A nanobody against chemosensory protein 1

The target, chemosensory protein 1: MRHNYIVILILSLLTWTYAEELYSDKYDYVNIDEILANDRLRNQYYDCFIDAGSCLTPDSVFFKSHITEAFQTQCKKCTEIQKQNLDKLAEWFTTNEPEKWNHFVEIMIKKKDEGA

The starting nanobody, numbered sequentially along its chain: EVQLVESGGGVVQPGGSLRLSCAASGFKAFIGRMYWYRQAAGIERELIASINLFGRTKYVKSVKGRFTISRDNSENTMYLQMNSLRAEDTGLYYCAKLRKFPGDLPNVGVEDMGYWGQGTLVTVSS

This is the structural model for those sequences.
């Protein structure tokens, strides 16, 4: 009886920890292909992420709040949709606009060095 | 300018192991998806494995379970751990990166690659 409660408690704590590790899926409905295909929209998000412009939508605020950690942890806390989206974003920029990619990465490295 | 350099090839017996490396320069950390190809004598290069920026992998059937692709983004380096090697694994091993990406991630072939290393030779013989 006593050992069963201890084991159950430990397993419950582990389950609780795993359930809290992923980012919210609230904005997983956002269509990244549409964003990447539209120059104006893509640049608005890019500028928001690098602090060169305002984050104009609630989803952009959400994505910005997590993008640095997501890059630094190799998307460890991402939902499957978020992993696919970040993969698409990285592939698009490394292929189509590599200088903007390099600039974004430099900013992400700078934030890591500052303890962010 | 982008350069890819493979290393780690050599001569091993069947059942042996090798670990290949691909060092990339001219990219920052977080270069996108990277690819391993191999070429046996008299045939075209074949894709064997790929890994995306976040460590998600794909393998062809002939190497799945025997080969493990990995990457170290801080060193801008990709690896291929090859275990349970067979005679048919003999060949030149290349790392590669796409030339242009049109916005989809469909099947990619040799013609889609714009950056190649010089290759590292793997010989599996008794």
């Amino acid at each position: 009886m006593r050992h069963n409660y201890i084991v159950i408690l430990i397993l419950s704590l582990l389950t609780w920890t795993y359930a809290e590790e992923l980012y919210s899926d609230k904005y997983d409905y956002v269509n990244i292909d549409e964003i990447l295909a539209n120059d104006r929209l893509r640049n608005q998000y890019y500028d928001c992420f690098i602090d060169a412009g305002s984050c104009l939508t609630p989803d952009s605020v959400f994505f910005k709040s997590h993008i640095t950690e997501a890059f630094q942890t190799q998307c460890k806390k991402c939902t499957e949709i978020q992993k696919q989206n970040l993969d698409k974003l990285a592939e698009w920029f490394t292929t189509n606009e590599p200088e903007k990619w390099n600039h974004f990465v430099e900013i992400m490295i700078k934030k890591k060095d500052e303890g962010a | 300018e982008v350069q890819l350099v493979e290393s780690g090839g050599g001569v091993v017996q069947p059942g042996g192991s090798l670990r290949l490396s691909c060092a990339a320069s001219g990219f920052k950390a977080f270069i996108g998806r990277m690819y391993w190809y191999r070429q046996a004598a008299g045939i075209e290069r074949e894709l064997i494995a790929s890994i995306n920026l976040f460590g998600r992998t794909k393998y062809v059937k002939s190497v799945k379970g025997r080969f493990t692709i990995s990457r170290d983004n801080s060193e801008n380096t990709m690896y291929l751990q090859m275990n349970s090697l067979r005679a048919e694994d003999t060949g030149l091993y290349y790392c590669a990166k796409l030339r242009k990406f049109p916005g989809d991630l469909p099947n990619v072939g040799v013609e889609d690659m714009g950056y190649w290393g010089q290759g590292t030779l793997v010989t599996v013989s008794s």

Every structure and every change in binding described here comes from computation, and none has been checked by measurement.

The first mutant is F54D+L105F, and the predicted verdict is a loss. In the parent, here the starting design, binder F54 in CDR2 rests against target Q74, C75 and L86, while L105 in CDR3 lies on target E91. The mutant cannot be placed reliably on the target. Putting a charge where an aromatic ring was packed is a plausible cost, but the two swaps cannot be judged separately.

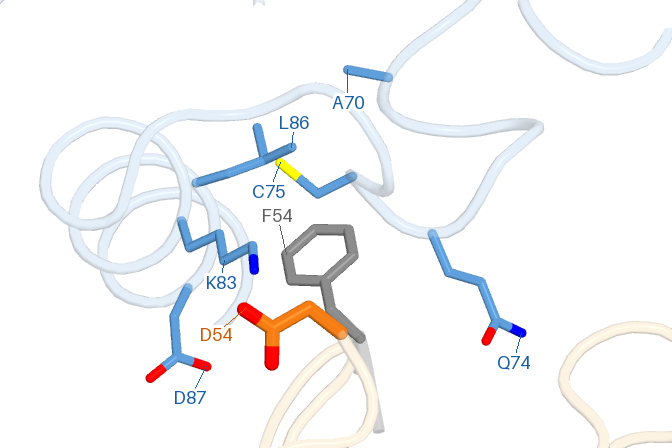
F54D laid onto the parent's pose near target Q74, C75 and L86, with the old side chain gray, the new one orange and target residues blue. Each close-up shows one of several predicted models, with close polar atoms joined by dashes; the text follows the consensus of the predictions, so the two can differ.

G55V is annotated as affinity-enhancing in the prediction. Binder G55 in CDR2 has no lasting contact, whereas valine grazes target Q74, and the neighboring binder F54 now also reaches target F71. Valine restricts the backbone more than glycine does, so it may help seat the adjacent ring. This mutant becomes the parent.

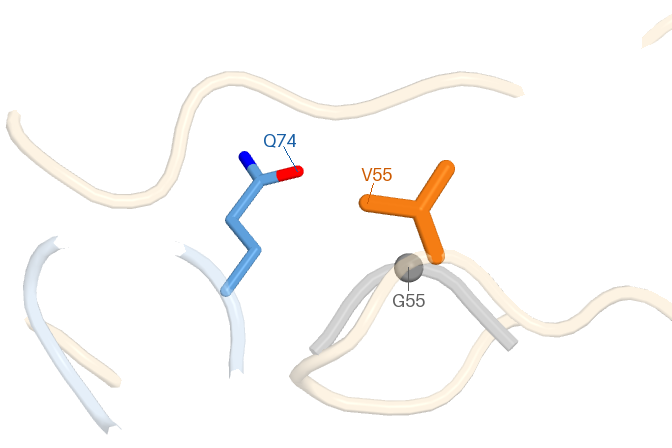
G55V beside target Q74.

The model suggests that A29G leaves affinity lower than before. The CDR1 alanine lightly touches target W101 and V105, while glycine only brushes target N102. Binder F27 also leaves target T94, P98 and W101, and added CDR2 contacts with target D87, A90 and W101 do not compensate. Removing the methyl group may loosen CDR1.

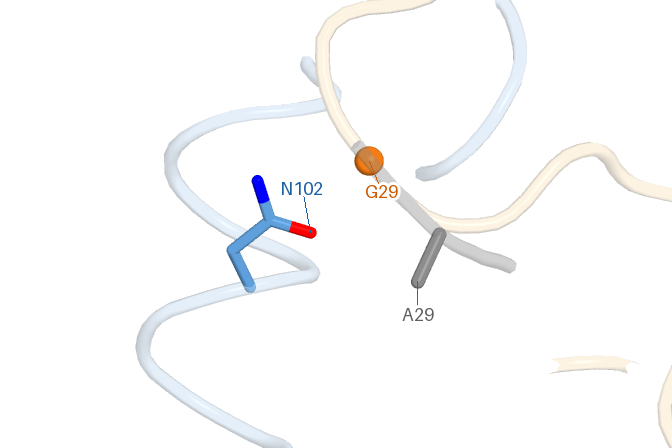
A29G near target N102, with the parent laid onto the new pose.

Due to F27H+L98N, the modelled interaction is severely undermined. In the parent, F27 in CDR1 lies against target T94, P98 and W101, and L98 in CDR3 skims target E91 and T95. No dependable arrangement emerges for the mutant. Both swaps make a hydrophobic side chain more polar, which could harm packing, but neither can be blamed alone.

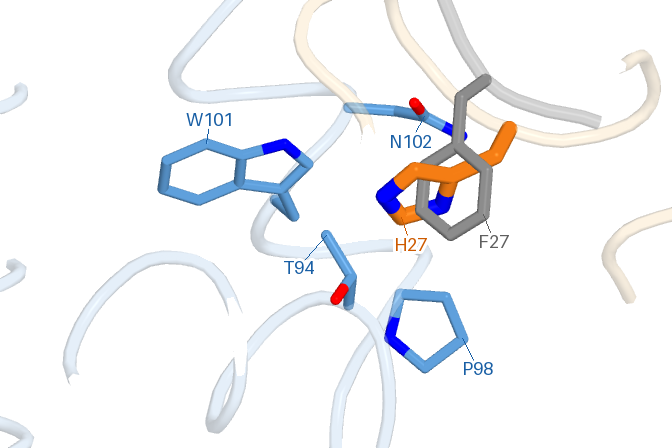
F27H laid onto the parent's pose, with target T94, P98, W101 and N102.

For the binder carrying K97H, association is predicted to be disfavored relative to the parent. K97, at the base of CDR3, forms a salt bridge with target E91 and a hydrogen bond with target T94. Histidine makes neither and only just reaches target T95, probably because it is shorter and mostly uncharged. New contacts from binder N52 to target D87 and from binder R56 to target K83 do not offset this.

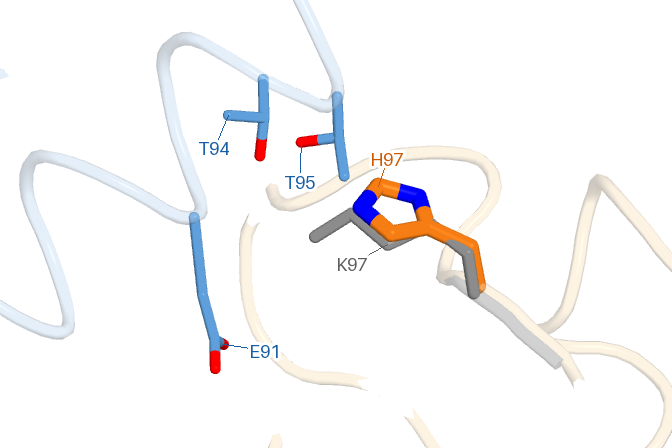
K97H with target E91, T94 and T95.

In the R33K+F101P mutant, the binder's computed hold on the target is stronger. In CDR1, lysine keeps the backbone hydrogen bond to target E91 but gives up arginine's packing there and its salt bridge with target D87. In CDR3, proline stays against target E91 and W92, leaves K88, and rests on T95 where phenylalanine made a backbone hydrogen bond. Binder L53 also gains a backbone hydrogen bond to target D87, and binder N73 a hydrogen bond to target Q74. The benefit may lie in this wider adjustment, and neither swap can claim it alone. Both are carried forward.

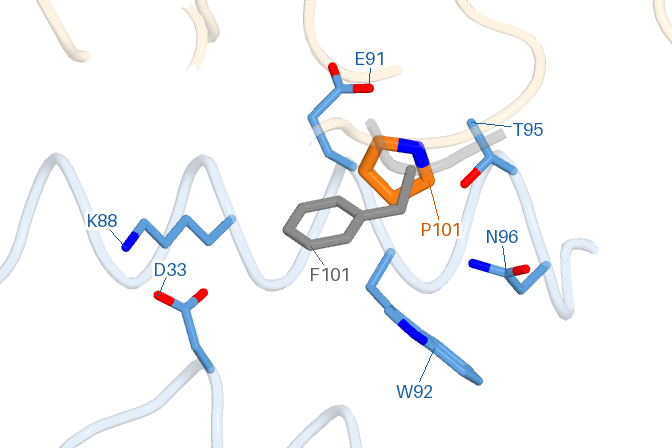
F101P with target K88, E91, W92, T95 and N96.

For L53I, the predicted verdict is a large loss. The CDR2 leucine sits against target A90 and makes a backbone hydrogen bond to target D87. Isoleucine instead lies against target F71 and W101, and the bond from binder N73 to target Q74 disappears. The two side chains are equal in size, so branching next to the backbone may be what disturbs the loop's hydrogen bonds.

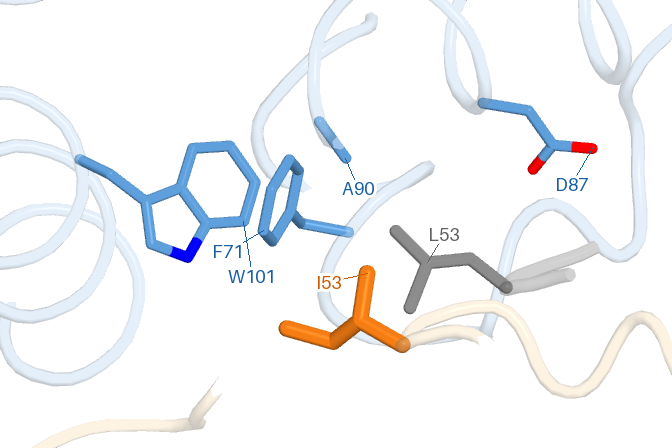
L53I among target F71, D87, A90 and W101.

The computed annotation for K97N is strongly affinity-reducing. Asparagine, short and neutral, loses the lysine's links to target E91 and T94 and finds no stable partner. The binder shifts, gaining CDR2 contacts with target W101 and D87 while CDR1 loses contacts with target T94, P98 and N102. The lysine appears to help anchor the parent's orientation.

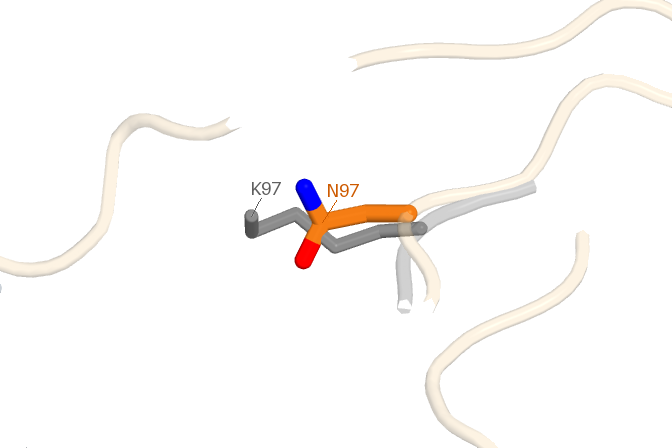
K97N with the parent laid onto the new pose and no target residue close enough to draw.

The model suggests that K97R leaves affinity far lower than before. Arginine retains the positive charge that binder K97 offers target E91, yet the mutant has no trustworthy placement, so its contacts cannot explain the result. Taken with histidine and asparagine, this suggests that the site needs lysine's shape as well as its charge.

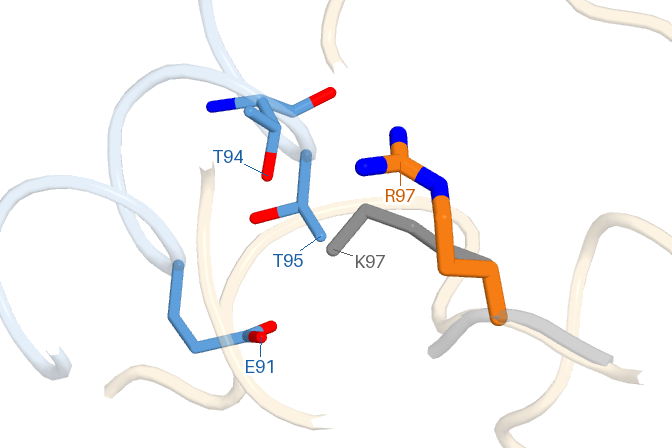
K97R laid onto the parent's pose, with target E91, T94 and T95.

Due to F54I, the predicted interaction is greatly weakened. The parent's F54 nestles among target F71, Q74, C75, K83 and L86 and makes a backbone hydrogen bond to D87. With isoleucine, the model settles on no convincing complex. Hydrophobicity alone seems insufficient at a site that suits a broad, flat ring.

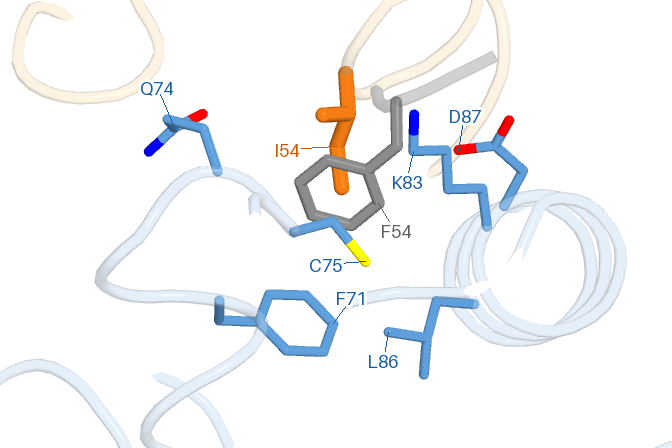
F54I laid onto the parent's pose, with target F71, Q74, C75, K83, L86 and D87.

For the binder carrying N52S, modelled association is favored over the parent. The CDR2 asparagine merely leans on target D87, whereas serine forms a hydrogen bond with it. The binder shifts, bringing F54 against target D87 and R56 against target K83 and Q84, while binder G26 and F27 release target N102, T94 and P98. A compact hydroxyl side chain may let CDR2 sit closer to the helix. The swap is kept.

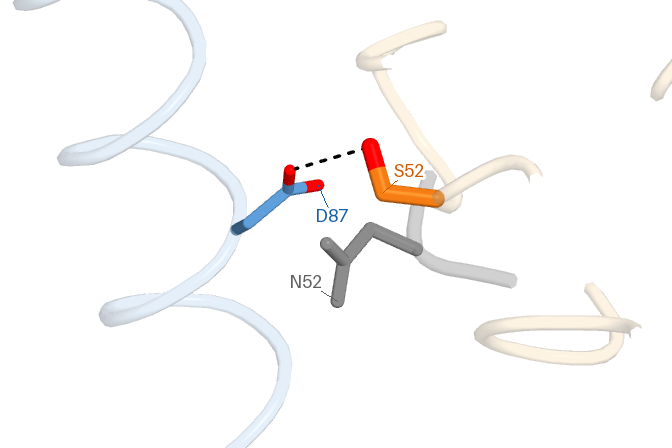
N52S beside target D87.

In the L98A mutant, the binder's hold is predicted to be stronger. Neither leucine nor alanine at this CDR3 position touches the target consistently, so the contacts do not explain the gain. The mutant becomes the parent.

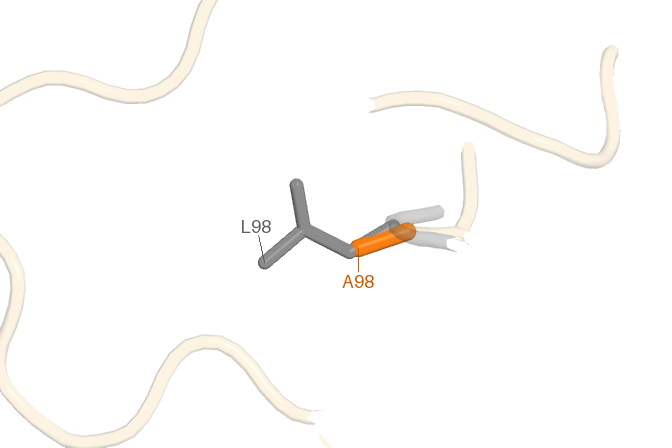
L98A, with no target residue close enough to draw.

For R56T, the computed verdict is a large loss. The CDR2 arginine stretches along target K83, Q84 and D87 and forms a salt bridge with D87, while threonine holds on to none of them. The binder moves, recovering the contacts of G26 and F27 but losing those of L53 with target W101, F54 with target D87 and A29 with target N102. Threonine probably lacks both the reach and the charge.

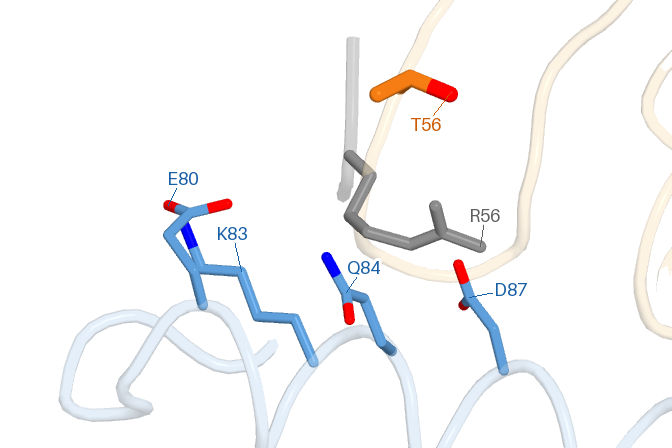
R56T with target E80, K83, Q84 and D87.

The predicted annotation for S52T is affinity-neutral. Threonine preserves the serine's hydrogen bond to target D87 and adds some packing against it, to no clear benefit. The shared hydroxyl appears to be the useful feature, and the parent keeps serine.

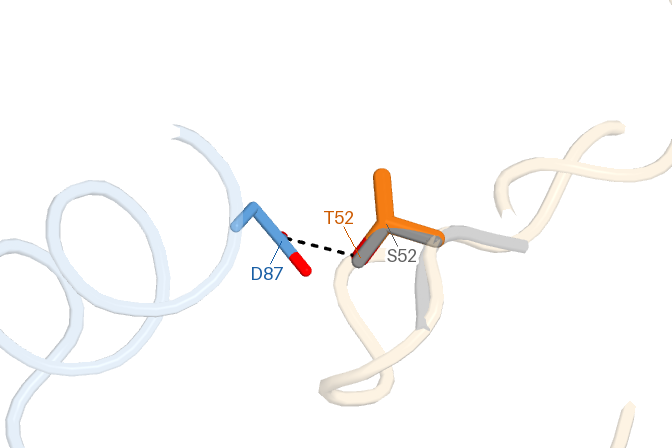
S52T beside target D87.

The model suggests that L53W+G103R leaves affinity far below the parent's. Tryptophan keeps the leucine's contact with target W101 and adds V105, but loses the backbone hydrogen bond to D87. In CDR3, arginine forfeits the glycine's backbone hydrogen bond to target E91, and binder D104 parts from target Q84. CDR1 trades some contacts for others. Either bulky replacement could distort its loop, and their effects cannot be separated.

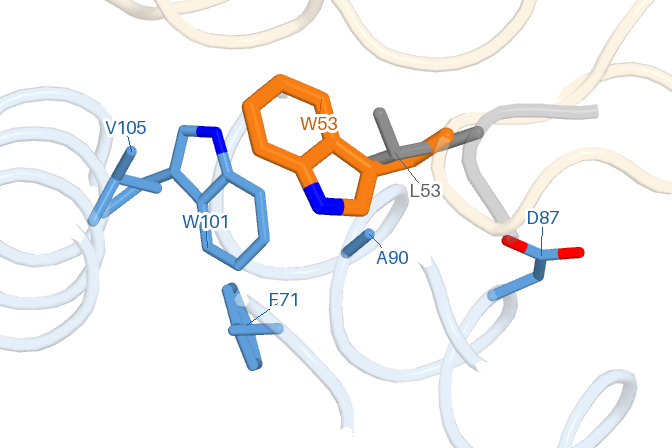
L53W among target F71, D87, A90, W101 and V105.

Due to R56Q, the computed interaction is badly undermined. Glutamine is longer than threonine, yet it too loses the salt bridge to target D87 and the packing along the helix. The binder shifts with the same exchange of contacts seen for R56T, supporting the inference that this position needs a long, positive side chain.

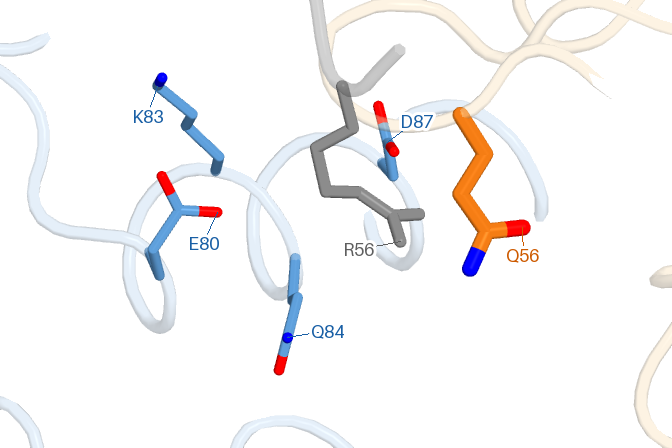
R56Q with target E80, K83, Q84 and D87.

For the binder carrying F54V+R56H, association is expected to be heavily disfavored relative to the parent. Valine keeps target C75, L86 and D87 and adds K83, but no longer reaches F71. Histidine touches only target K83, without a salt bridge. As the binder shifts, it gains a backbone hydrogen bond to target N102 but loses those to Q74 and E91, along with contact at I109. Both swaps may contribute, since each position has also fared poorly when changed alone.

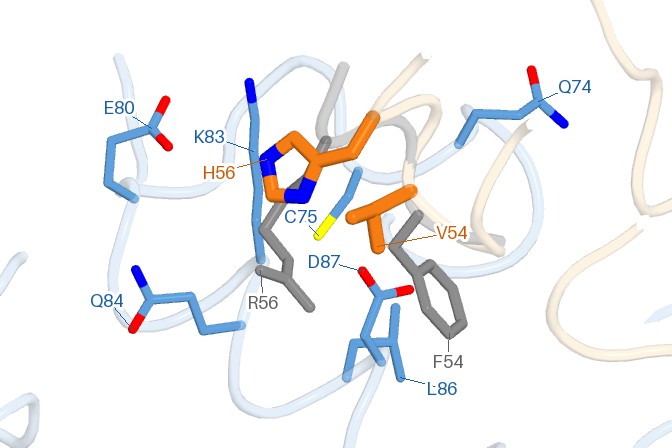
F54V+R56H with target Q74, C75, E80, K83, Q84, L86 and D87.

The best design overall carries R33K+N52S+G55V+L98A+F101P. It is predicted to bind far better than the starting nanobody, and its interface is modelled with confidence.

Its sequence is: EVQLVESGGGVVQPGGSLRLSCAASGFKAFIGKMYWYRQAAGIERELIASISLFVRTKYVKSVKGRFTISRDNSENTMYLQMNSLRAEDTGLYYCAKARKPPGDLPNVGVEDMGYWGQGTLVTVSS

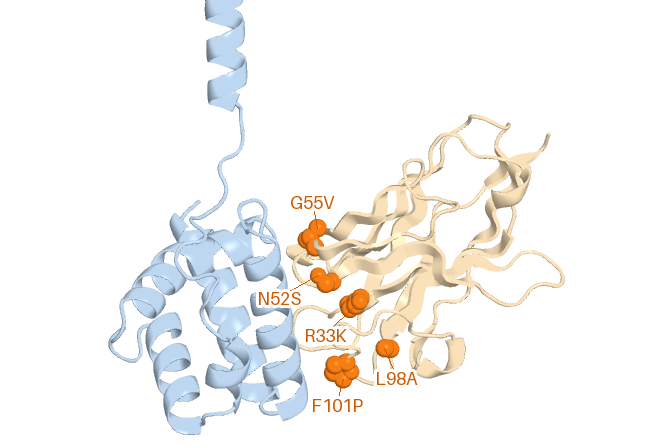
The whole final complex, with the target pale blue, the binder pale orange and the side chains that differ from the start as orange spheres.

The predictions favor a binder whose CDR2 gathers around target D87. That means a small hydroxyl side chain, serine or threonine, at binder position 52, and leucine at 53 to touch target W101 while preserving the backbone hydrogen bond to D87. It also means phenylalanine at 54 against target F71, C75 and L86, valine rather than glycine at 55 beside target Q74, and arginine at 56 to lie along the helix and pair with D87.

Around this core, binder A29 and F30 offer nonpolar surface to target F71, N102, V105 and I109, and framework R71 and N73 make backbone hydrogen bonds to target Q74. In CDR3, P101 and G103 meet target E91 and D104 bonds to target Q84. Lysine is favored at binder position 97, although it has no steady contact in the final complex, and alanine at 98 helps for reasons the contacts do not reveal.

The predictions disfavor removing the ring at 54, the charge and reach at 56, or the methyl group at 29. They also warn against assuming that a similar side chain is a safe one, since L53I and K97R preserve chemical class and still bring large computed losses.